Antibody Fv design against ribosomal protein bS16

The target is bacterial small ribosomal subunit protein bS16: MVKLRLKRVGKKFHAQYKIVAADARSPRDGKFIEELGHYDPHAKKLTLNKELLTKYLDQGAKPTDTVRTLLKQEQFYSNYIASKK

The starting Fv, numbered sequentially along each chain: VH: QVQLQQSGPRLVRPSQTLSLTCAISGDSVSSRGIGWSWIRQSPSRGLEWLGRTYFDSKWRNDYAVSVKSRITVNPDTSRNQFTLQLNSVTPEDTALYYCARENDDDHYDYDGAFDYWGQGTLVTVSS VL: QSALTQPASVSGSPGQSITISCTGTSSDGGILVYVNWYQQHPDKAPKVLLYENDERASGVSSRFSGSKSGNTASLTISGLQAEDQADYHCSSDYKGDTTVFGGGTKLTVL

Predicted complex (target, then binder):
Amino acid sequence: MVKLRLKRVGKKFHAQYKIVAADARSPRDGKFIEELGHYDPHAKKLTLNKELLTKYLDQGAKPTDTVRTLLKQEQFYSNYIASKK
Amino acid sequence: QVQLQQSGPRLVRPSQTLSLTCAISGDSVSSRGIGWSWIRQSPSRGLEWLGRTYFDSKWRNDYAVSVKSRITVNPDTSRNQFTLQLNSVTPEDTALYYCARENDDDHYDYDGAFDYWGQGTLVTVSS
Amino acid sequence: QSALTQPASVSGSPGQSITISCTGTSSDGGILVYVNWYQQHPDKAPKVLLYENDERASGVSSRFSGSKSGNTASLTISGLQAEDQADYHCSSDYKGDTTVFGGGTKLTVL
């Protein structure tokens, strides 16, 4: 099963996160299939690849709770759900 | 086994500098992936993280916004310890001060947590 | 006022389950990614219970569990025992480079 989850990146004690598509059995910091976005909690900046996000969601990928909350912050998840009825 | 031993004065007058030392055994202050933090606790404010020092290509510091203008945390590699200096103290700085070891996000266990703590030093700021 | 809100106190009887919440304020637009939990007995330094929302520290009983939904993390203690009577603190990364603690919760075992 493919999950949409955060992968911690950035320097020591300066966390940044990638939103990634990954196999659910992969370790948190292990290999992932594709990068779908980036979240900088310091700058409060969220960048999304909406085309890839839609692709993986259409294929049944499941966002973790934290990823789903981030996608709602940009109105992406609500718009996606509305578009699929 | 990692142990953190605190030392420093317990009474400081207002406007002076609070200085505390945390001696490390069972680890190195320059250990990769490890940060060294000061945290204080008071009845009215609970636990409050103050700042850290760590080595990542060079020595680096991060400080809480509330104290950033008054705080310095320094490593001492020759004595394997780190220090807190908090300038211009007021009675509101009265608290139980802890040093603590902080894990890097890249490690398996205790990632992002404080896994070893000093014994605590109660510092009173009073005339 | 802390950036993380915990109830000041909770209580339960031996054998019961209780839950302690830790909610991030949305006033600065931050979102909780990872939350840690600490147990503190009187006159002792805090001890890590959980890290990364739900991972138990070494030697911590499976009676302690964690979860996170949106901007609220929860610590659940099942099968309450007298020794669980302590203060409980949550912490989180703040803006990627600092740390904040919740106000703390005093658990009383009746």

All structures and effects on binding described here come from computation, and none has been measured.

The first trial makes light Tyr94→Asp in CDR-L3, where the tyrosine has no consistent contact with the target. The edit is computed to be unfavorable, and the starting design remains the template. The variant cannot be placed reliably on the target, so contacts offer no explanation, though the ring may help support its own loop.

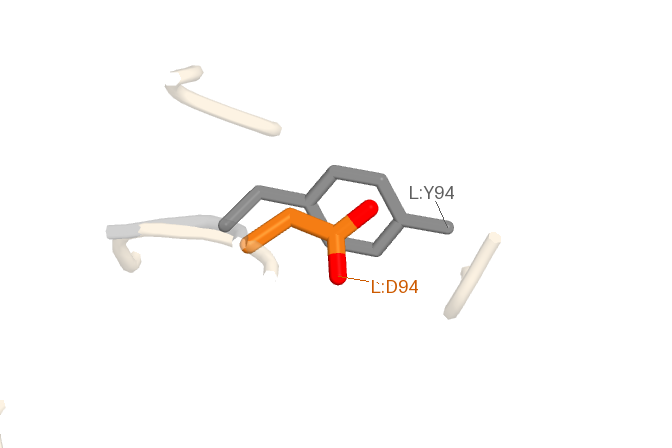
Light Tyr94→Asp overlaid on the template's pose, with the old side chain gray and the new one orange; target residues, blue in close-ups, are too distant to appear here. Only one of the repeated predictions is pictured each time, with dashes for its possible hydrogen bonds; the text counts only contacts that most of the models share.

Light Lys95→Asn changes a CDR-L3 residue that hydrogen-bonds through its backbone to target His42 while holding a positive charge near target Lys44. This is computed to be favorable, and Asn95 enters the template. It keeps the backbone-to-backbone bond with His42 and adds a hydrogen bond to Lys44, so relief of charge repulsion is the likely benefit. Elsewhere, heavy Asp111 gains a salt bridge to target Arg8 and light Gly29 a backbone bond to target Gln73, while light Asp28 loses its bond to Lys44.

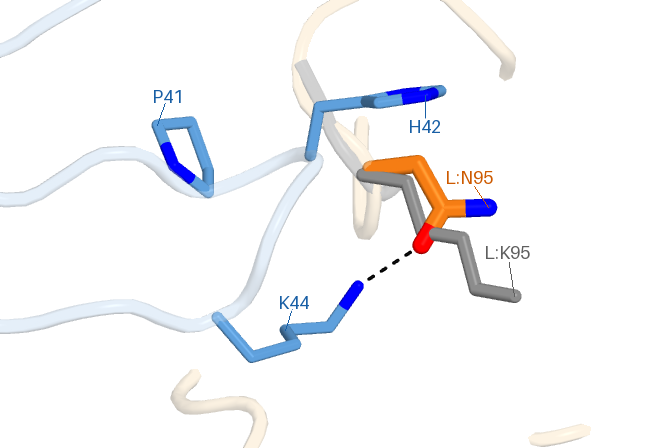
Light Lys95→Asn with target Pro41, His42 and Lys44.

Heavy Arg32→Tyr + Asp56→Trp alters two neighbors of target Lys12: Arg32 in CDR-H1 grazes it, and Asp56 in CDR-H2 rests against it. The pair is computed to be strongly unfavorable and is dropped. No dependable bound structure emerges. Two aromatic rings may crowd this area, but neither can be blamed individually.

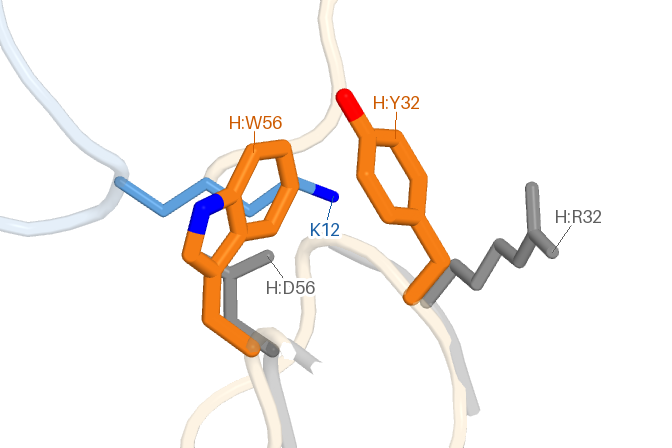
Heavy Arg32→Tyr + Asp56→Trp overlaid on the template's pose, with target Lys12.

In CDR-L1, light Val33→Ile enlarges a side chain that lies against target Leu6 and Tyr17. The effect is computed to be favorable, and the template takes Ile33. It retains both contacts and also reaches target Tyr39, suggesting that the extra carbon fills this hydrophobic patch more completely.

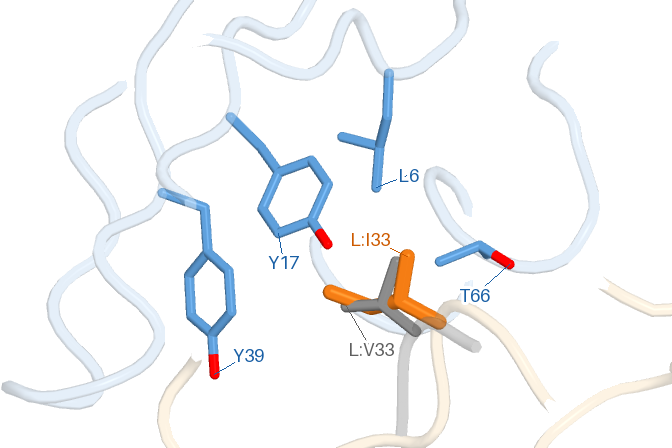
Light Val33→Ile among target Leu6, Tyr17, Tyr39 and Thr66.

The next trial combines heavy Asp56→Tyr + light Asp93→Glu. In the current template, Asp56 only brushes target Lys11, and Asp93 in CDR-L3 skims target Ala15 and Tyr17. Computed to be unfavorable, the pair is left behind. Tyr56 lies against target Lys11 and Lys12, while Glu93 makes marginal contact with target Phe13. The added packing may not repay the loss of an acid near two lysines, or the longer glutamate may disturb its loop.

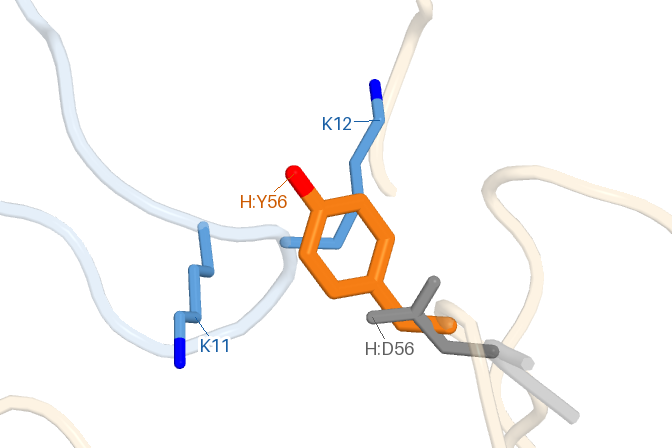
Heavy Asp56→Tyr with target Lys11 and Lys12.

Light Gly29→Tyr puts a ring on the CDR-L1 residue whose backbone bonds to target Gln73. It is computed to be roughly neutral, so the template keeps glycine. Tyr29 gives up that bond and scarcely reaches target Lys44. Meanwhile light Ile31 gains contact with target Thr69, and light Lys68 forms a salt bridge with target Asp65, so gains and losses plausibly cancel.

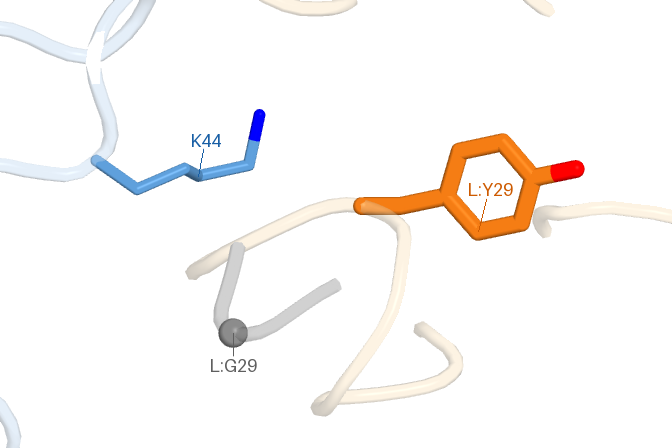
Light Gly29→Tyr near target Lys44, with the template overlaid on the variant's pose.

Light Gly96→Leu replaces a CDR-L3 glycine whose backbone hydrogen-bonds to the backbone of target His14 and Ala15. The result is computed to be highly unfavorable, and glycine stays. Leucine touches target His42, but the backbone bonds are gone. Such a close approach of the two main chains probably leaves no room for a bulky side chain.

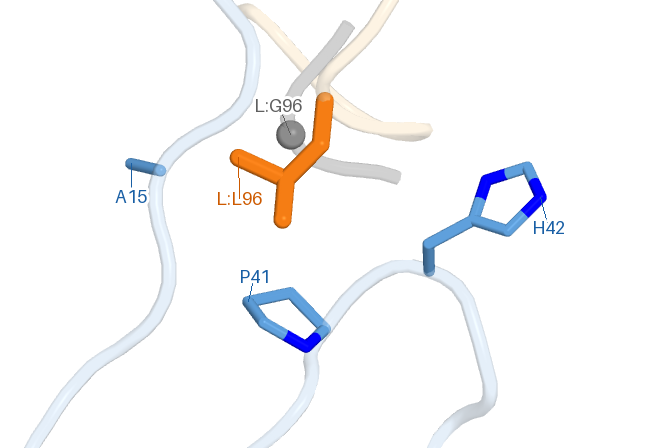
Light Gly96→Leu with target Ala15, Pro41 and His42.

Heavy Asp106→Glu + light Asp97→Ile edits both CDR3 loops. Asp106 has no stable partner at this stage, and Asp97 sits against target His14. Together the edits are computed to be favorable, and both join the template. Glu106 still lacks a partner, whereas Ile97 covers target His14 and His42. Light Lys68 gains the salt bridge to target Asp65, although hydrogen bonds from heavy Tyr54 to His14 and from light Asn95 to target Lys44 disappear. Nonpolar packing on the histidines is a plausible cause, but neither edit is tested alone.

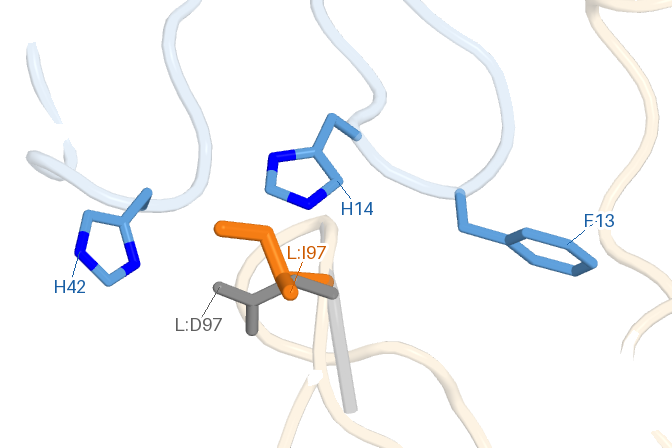
Light Asp97→Ile with target Phe13, His14 and His42.

Heavy Asp56→Arg + Asp104→Tyr removes two acids. Asp56 now has no persistent contact, while Asp104 in CDR-H3 lies against target Lys12 and Phe13. This combination is computed to be strongly unfavorable, leaving the template unchanged. Arg56 bonds to the backbone of Lys12 but presses its positive charge close to target Lys11. Tyr104 touches only Lys12, and the bridge from light Lys68 to target Asp65 is lost. Although heavy Arg60 no longer sits near Lys11, a more positive binder surface likely suits this basic loop poorly.

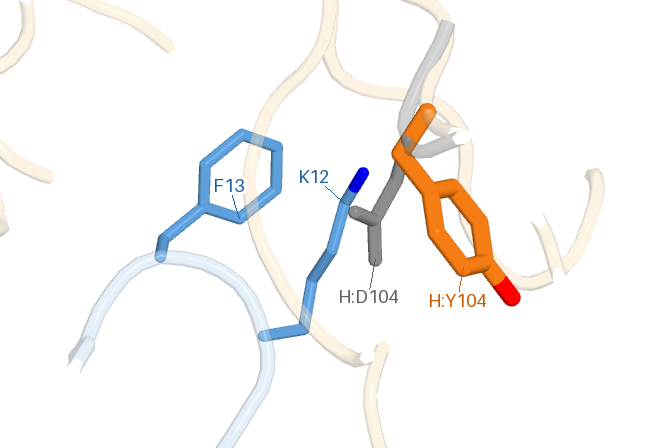
Heavy Asp104→Tyr with target Lys12 and Phe13.

In light Gly30→Gln + Glu52→Gln, the CDR-L1 glycine has glancing contacts with target Tyr39, Lys44 and Gln73, and the CDR-L2 glutamate forms a salt bridge with target Arg28. The trial is computed to be unfavorable, and neither edit is kept. Gln30 finds no lasting partner, and Gln52 holds Arg28 by a hydrogen bond alone. Losing the charge pair is the likeliest cost, even though heavy Asp56 gains contact with target Lys12 and heavy Asp104 bonds to target Arg8 and the Phe13 backbone.

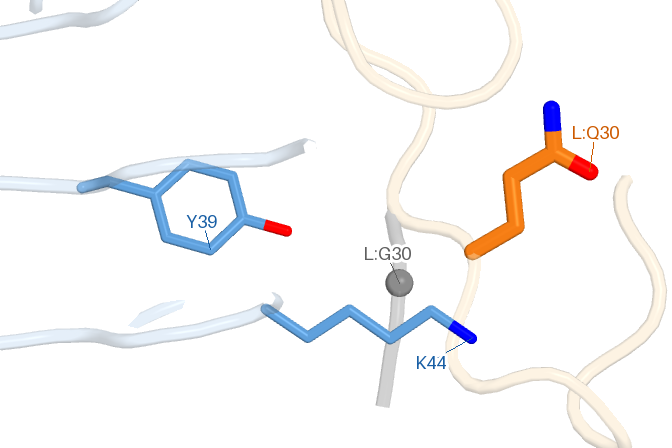
Light Gly30→Gln with target Tyr39 and Lys44.

Heavy Arg52→Leu changes a CDR-H2 residue lying against target Phe13. The substitution is computed to be very unfavorable, so arginine remains. The modelled complex is too uncertain to show new contacts. Arginine's long reach and flat, charged tip may suit the phenyl ring in a way leucine cannot match.

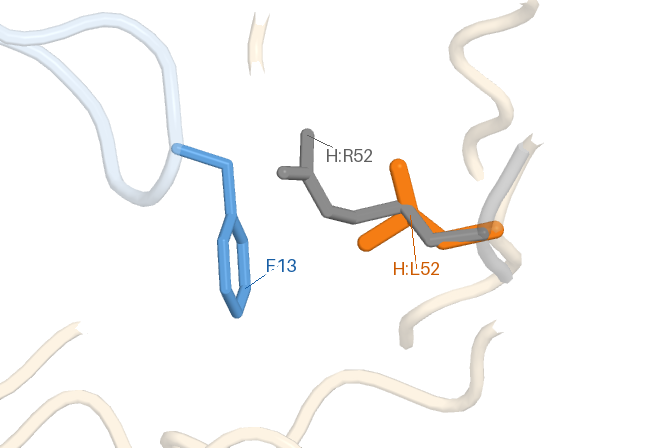
Heavy Arg52→Leu with target Phe13.

Light Asn95→Val revisits the position whose backbone pairs with that of target His42. Valine is computed to be unfavorable, and the template retains asparagine. The His42 bond gives way to a faint contact with target Lys44, and neighboring light Gly96 loses its bond to target Ala15. Branching so near the main chain may distort this stretch of CDR-L3.

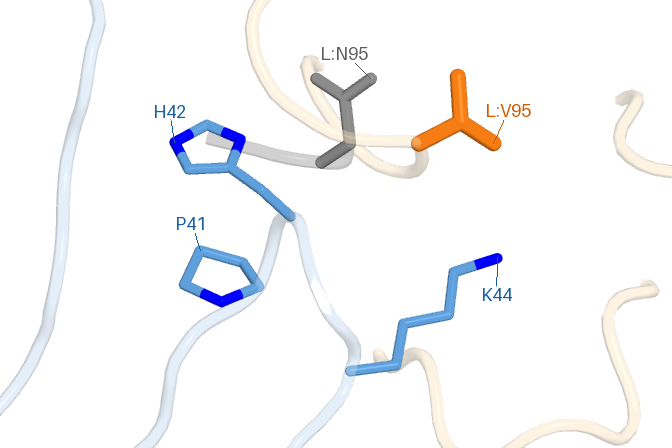
Light Asn95→Val with target Pro41, His42 and Lys44.

Heavy Asp111→Leu + light Ile97→Tyr replaces a CDR-H3 acid that by now has no regular partner, along with the isoleucine on target His14 and His42. The computed effect is negligible, and the template stands. Leu111 meets target Arg8, and Tyr97 keeps both histidine contacts. Heavy Asp56 again reaches target Lys12, and heavy Asp104 again bonds to target Arg8 and Phe13. The contacts do not explain why these additions bring no net gain.

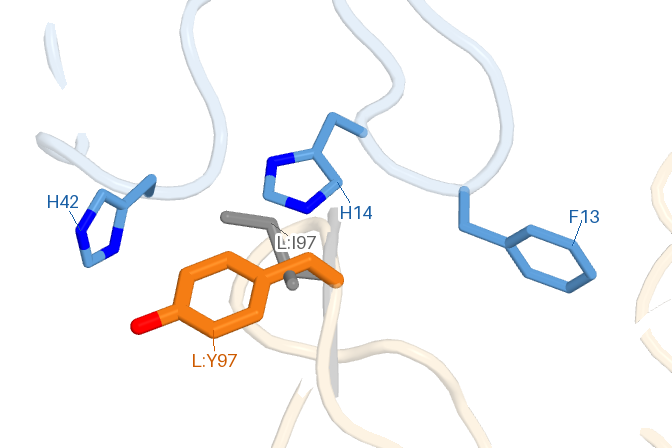
Light Ile97→Tyr with target Phe13, His14 and His42.

Heavy Arg52→Leu + Tyr54→Phe alters two CDR-H2 residues that both rest on target Phe13. The pair is computed to be strongly unfavorable and is discarded. Again there is no trustworthy bound arrangement. Leu52 alone carries a large penalty and could account for this one, so the effect of removing the tyrosine hydroxyl remains unknown.

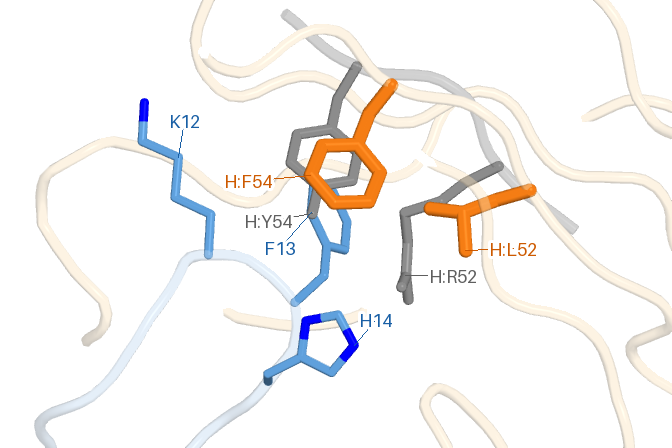
Heavy Arg52→Leu + Tyr54→Phe with target Lys12, Phe13 and His14.

Heavy Asp111→Tyr + light Gly30→Phe places rings at the unpartnered CDR-H3 acid and at the glycine that skims target Tyr39, Lys44 and Gln73. The combination is computed to be favorable, and both edits are carried forward. Tyr111 hydrogen-bonds to target Arg8, while Phe30 only grazes Lys44. Light Gly29 loses its bond to Gln73, light Ile31 leaves Tyr39, and heavy Arg60 moves clear of target Lys11. The heavy Asp56 and Asp104 contacts reappear, but they also accompany neutral and unfavorable trials. Tyrosine's bond to Arg8 may be what helps, though its share cannot be separated from that of Phe30.

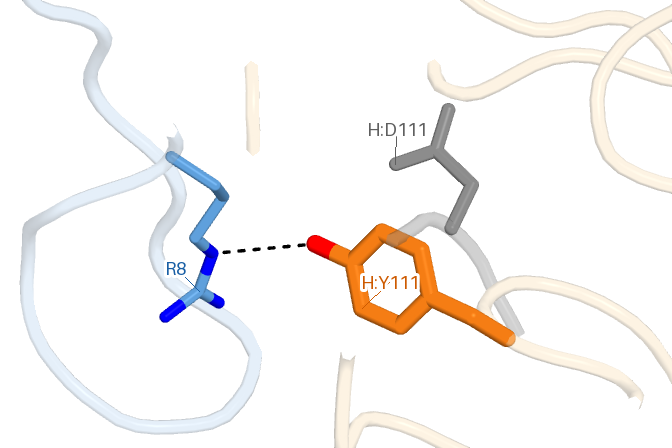
Heavy Asp111→Tyr beside target Arg8, with the preceding template overlaid on the variant's pose.

This variant is the best overall, with a confidently modelled interface that is computed to be far more favorable than the starting one. It carries heavy Asp106→Glu + Asp111→Tyr and light Gly30→Phe + Val33→Ile + Lys95→Asn + Asp97→Ile.

Its sequence: VH: QVQLQQSGPRLVRPSQTLSLTCAISGDSVSSRGIGWSWIRQSPSRGLEWLGRTYFDSKWRNDYAVSVKSRITVNPDTSRNQFTLQLNSVTPEDTALYYCARENDDEHYDYYGAFDYWGQGTLVTVSS VL: QSALTQPASVSGSPGQSITISCTGTSSDGFILIYVNWYQQHPDKAPKVLLYENDERASGVSSRFSGSKSGNTASLTISGLQAEDQADYHCSSDYNGITTVFGGGTKLTVL

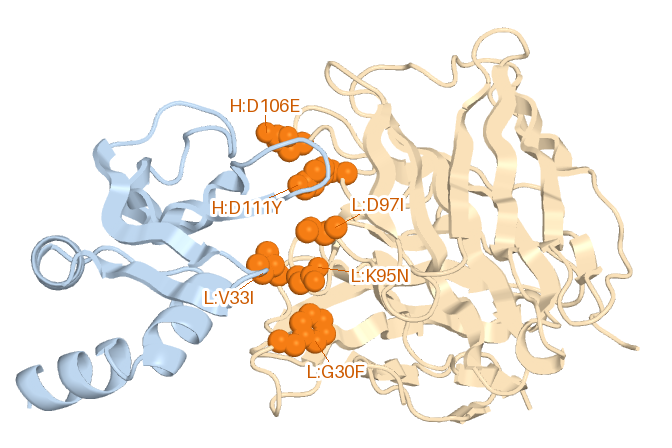
The final complex, with the target pale blue, the binder pale orange and side chains that differ from the start shown as orange spheres.

The predictions favor a heavy chain that surrounds target Phe13 with Arg52, Tyr54, Glu102 and Asp104, and that meets the nearby basic residues with acidic or polar groups: heavy Asp56 at target Lys12, and heavy Asp104 and Tyr111 at target Arg8. On the light chain, they favor isoleucine at 33 for the patch of target Leu6, Tyr17 and Tyr39. They also favor a CDR-L3 that pairs its backbone with target His42 and Ala15, using neutral, polar Asn95 and unhindered Gly96. Light Ile97 on the target's His14 and His42 has support only from paired edits, as does the salt bridge from light Glu52 to target Arg28. Light Ile31 on target Thr69 and Leu70, and light Lys68 at target Asp65, extend the modelled interface but are never varied.

The predictions argue against lysine or valine at light 95, bulk at light 96, aspartate in place of light Tyr94 and leucine in place of heavy Arg52. With less certainty, because the edits come in pairs, they discourage neutralizing light Glu52 or trading the heavy-chain acids near target Lys11 and Lys12 for large aromatic or positive side chains.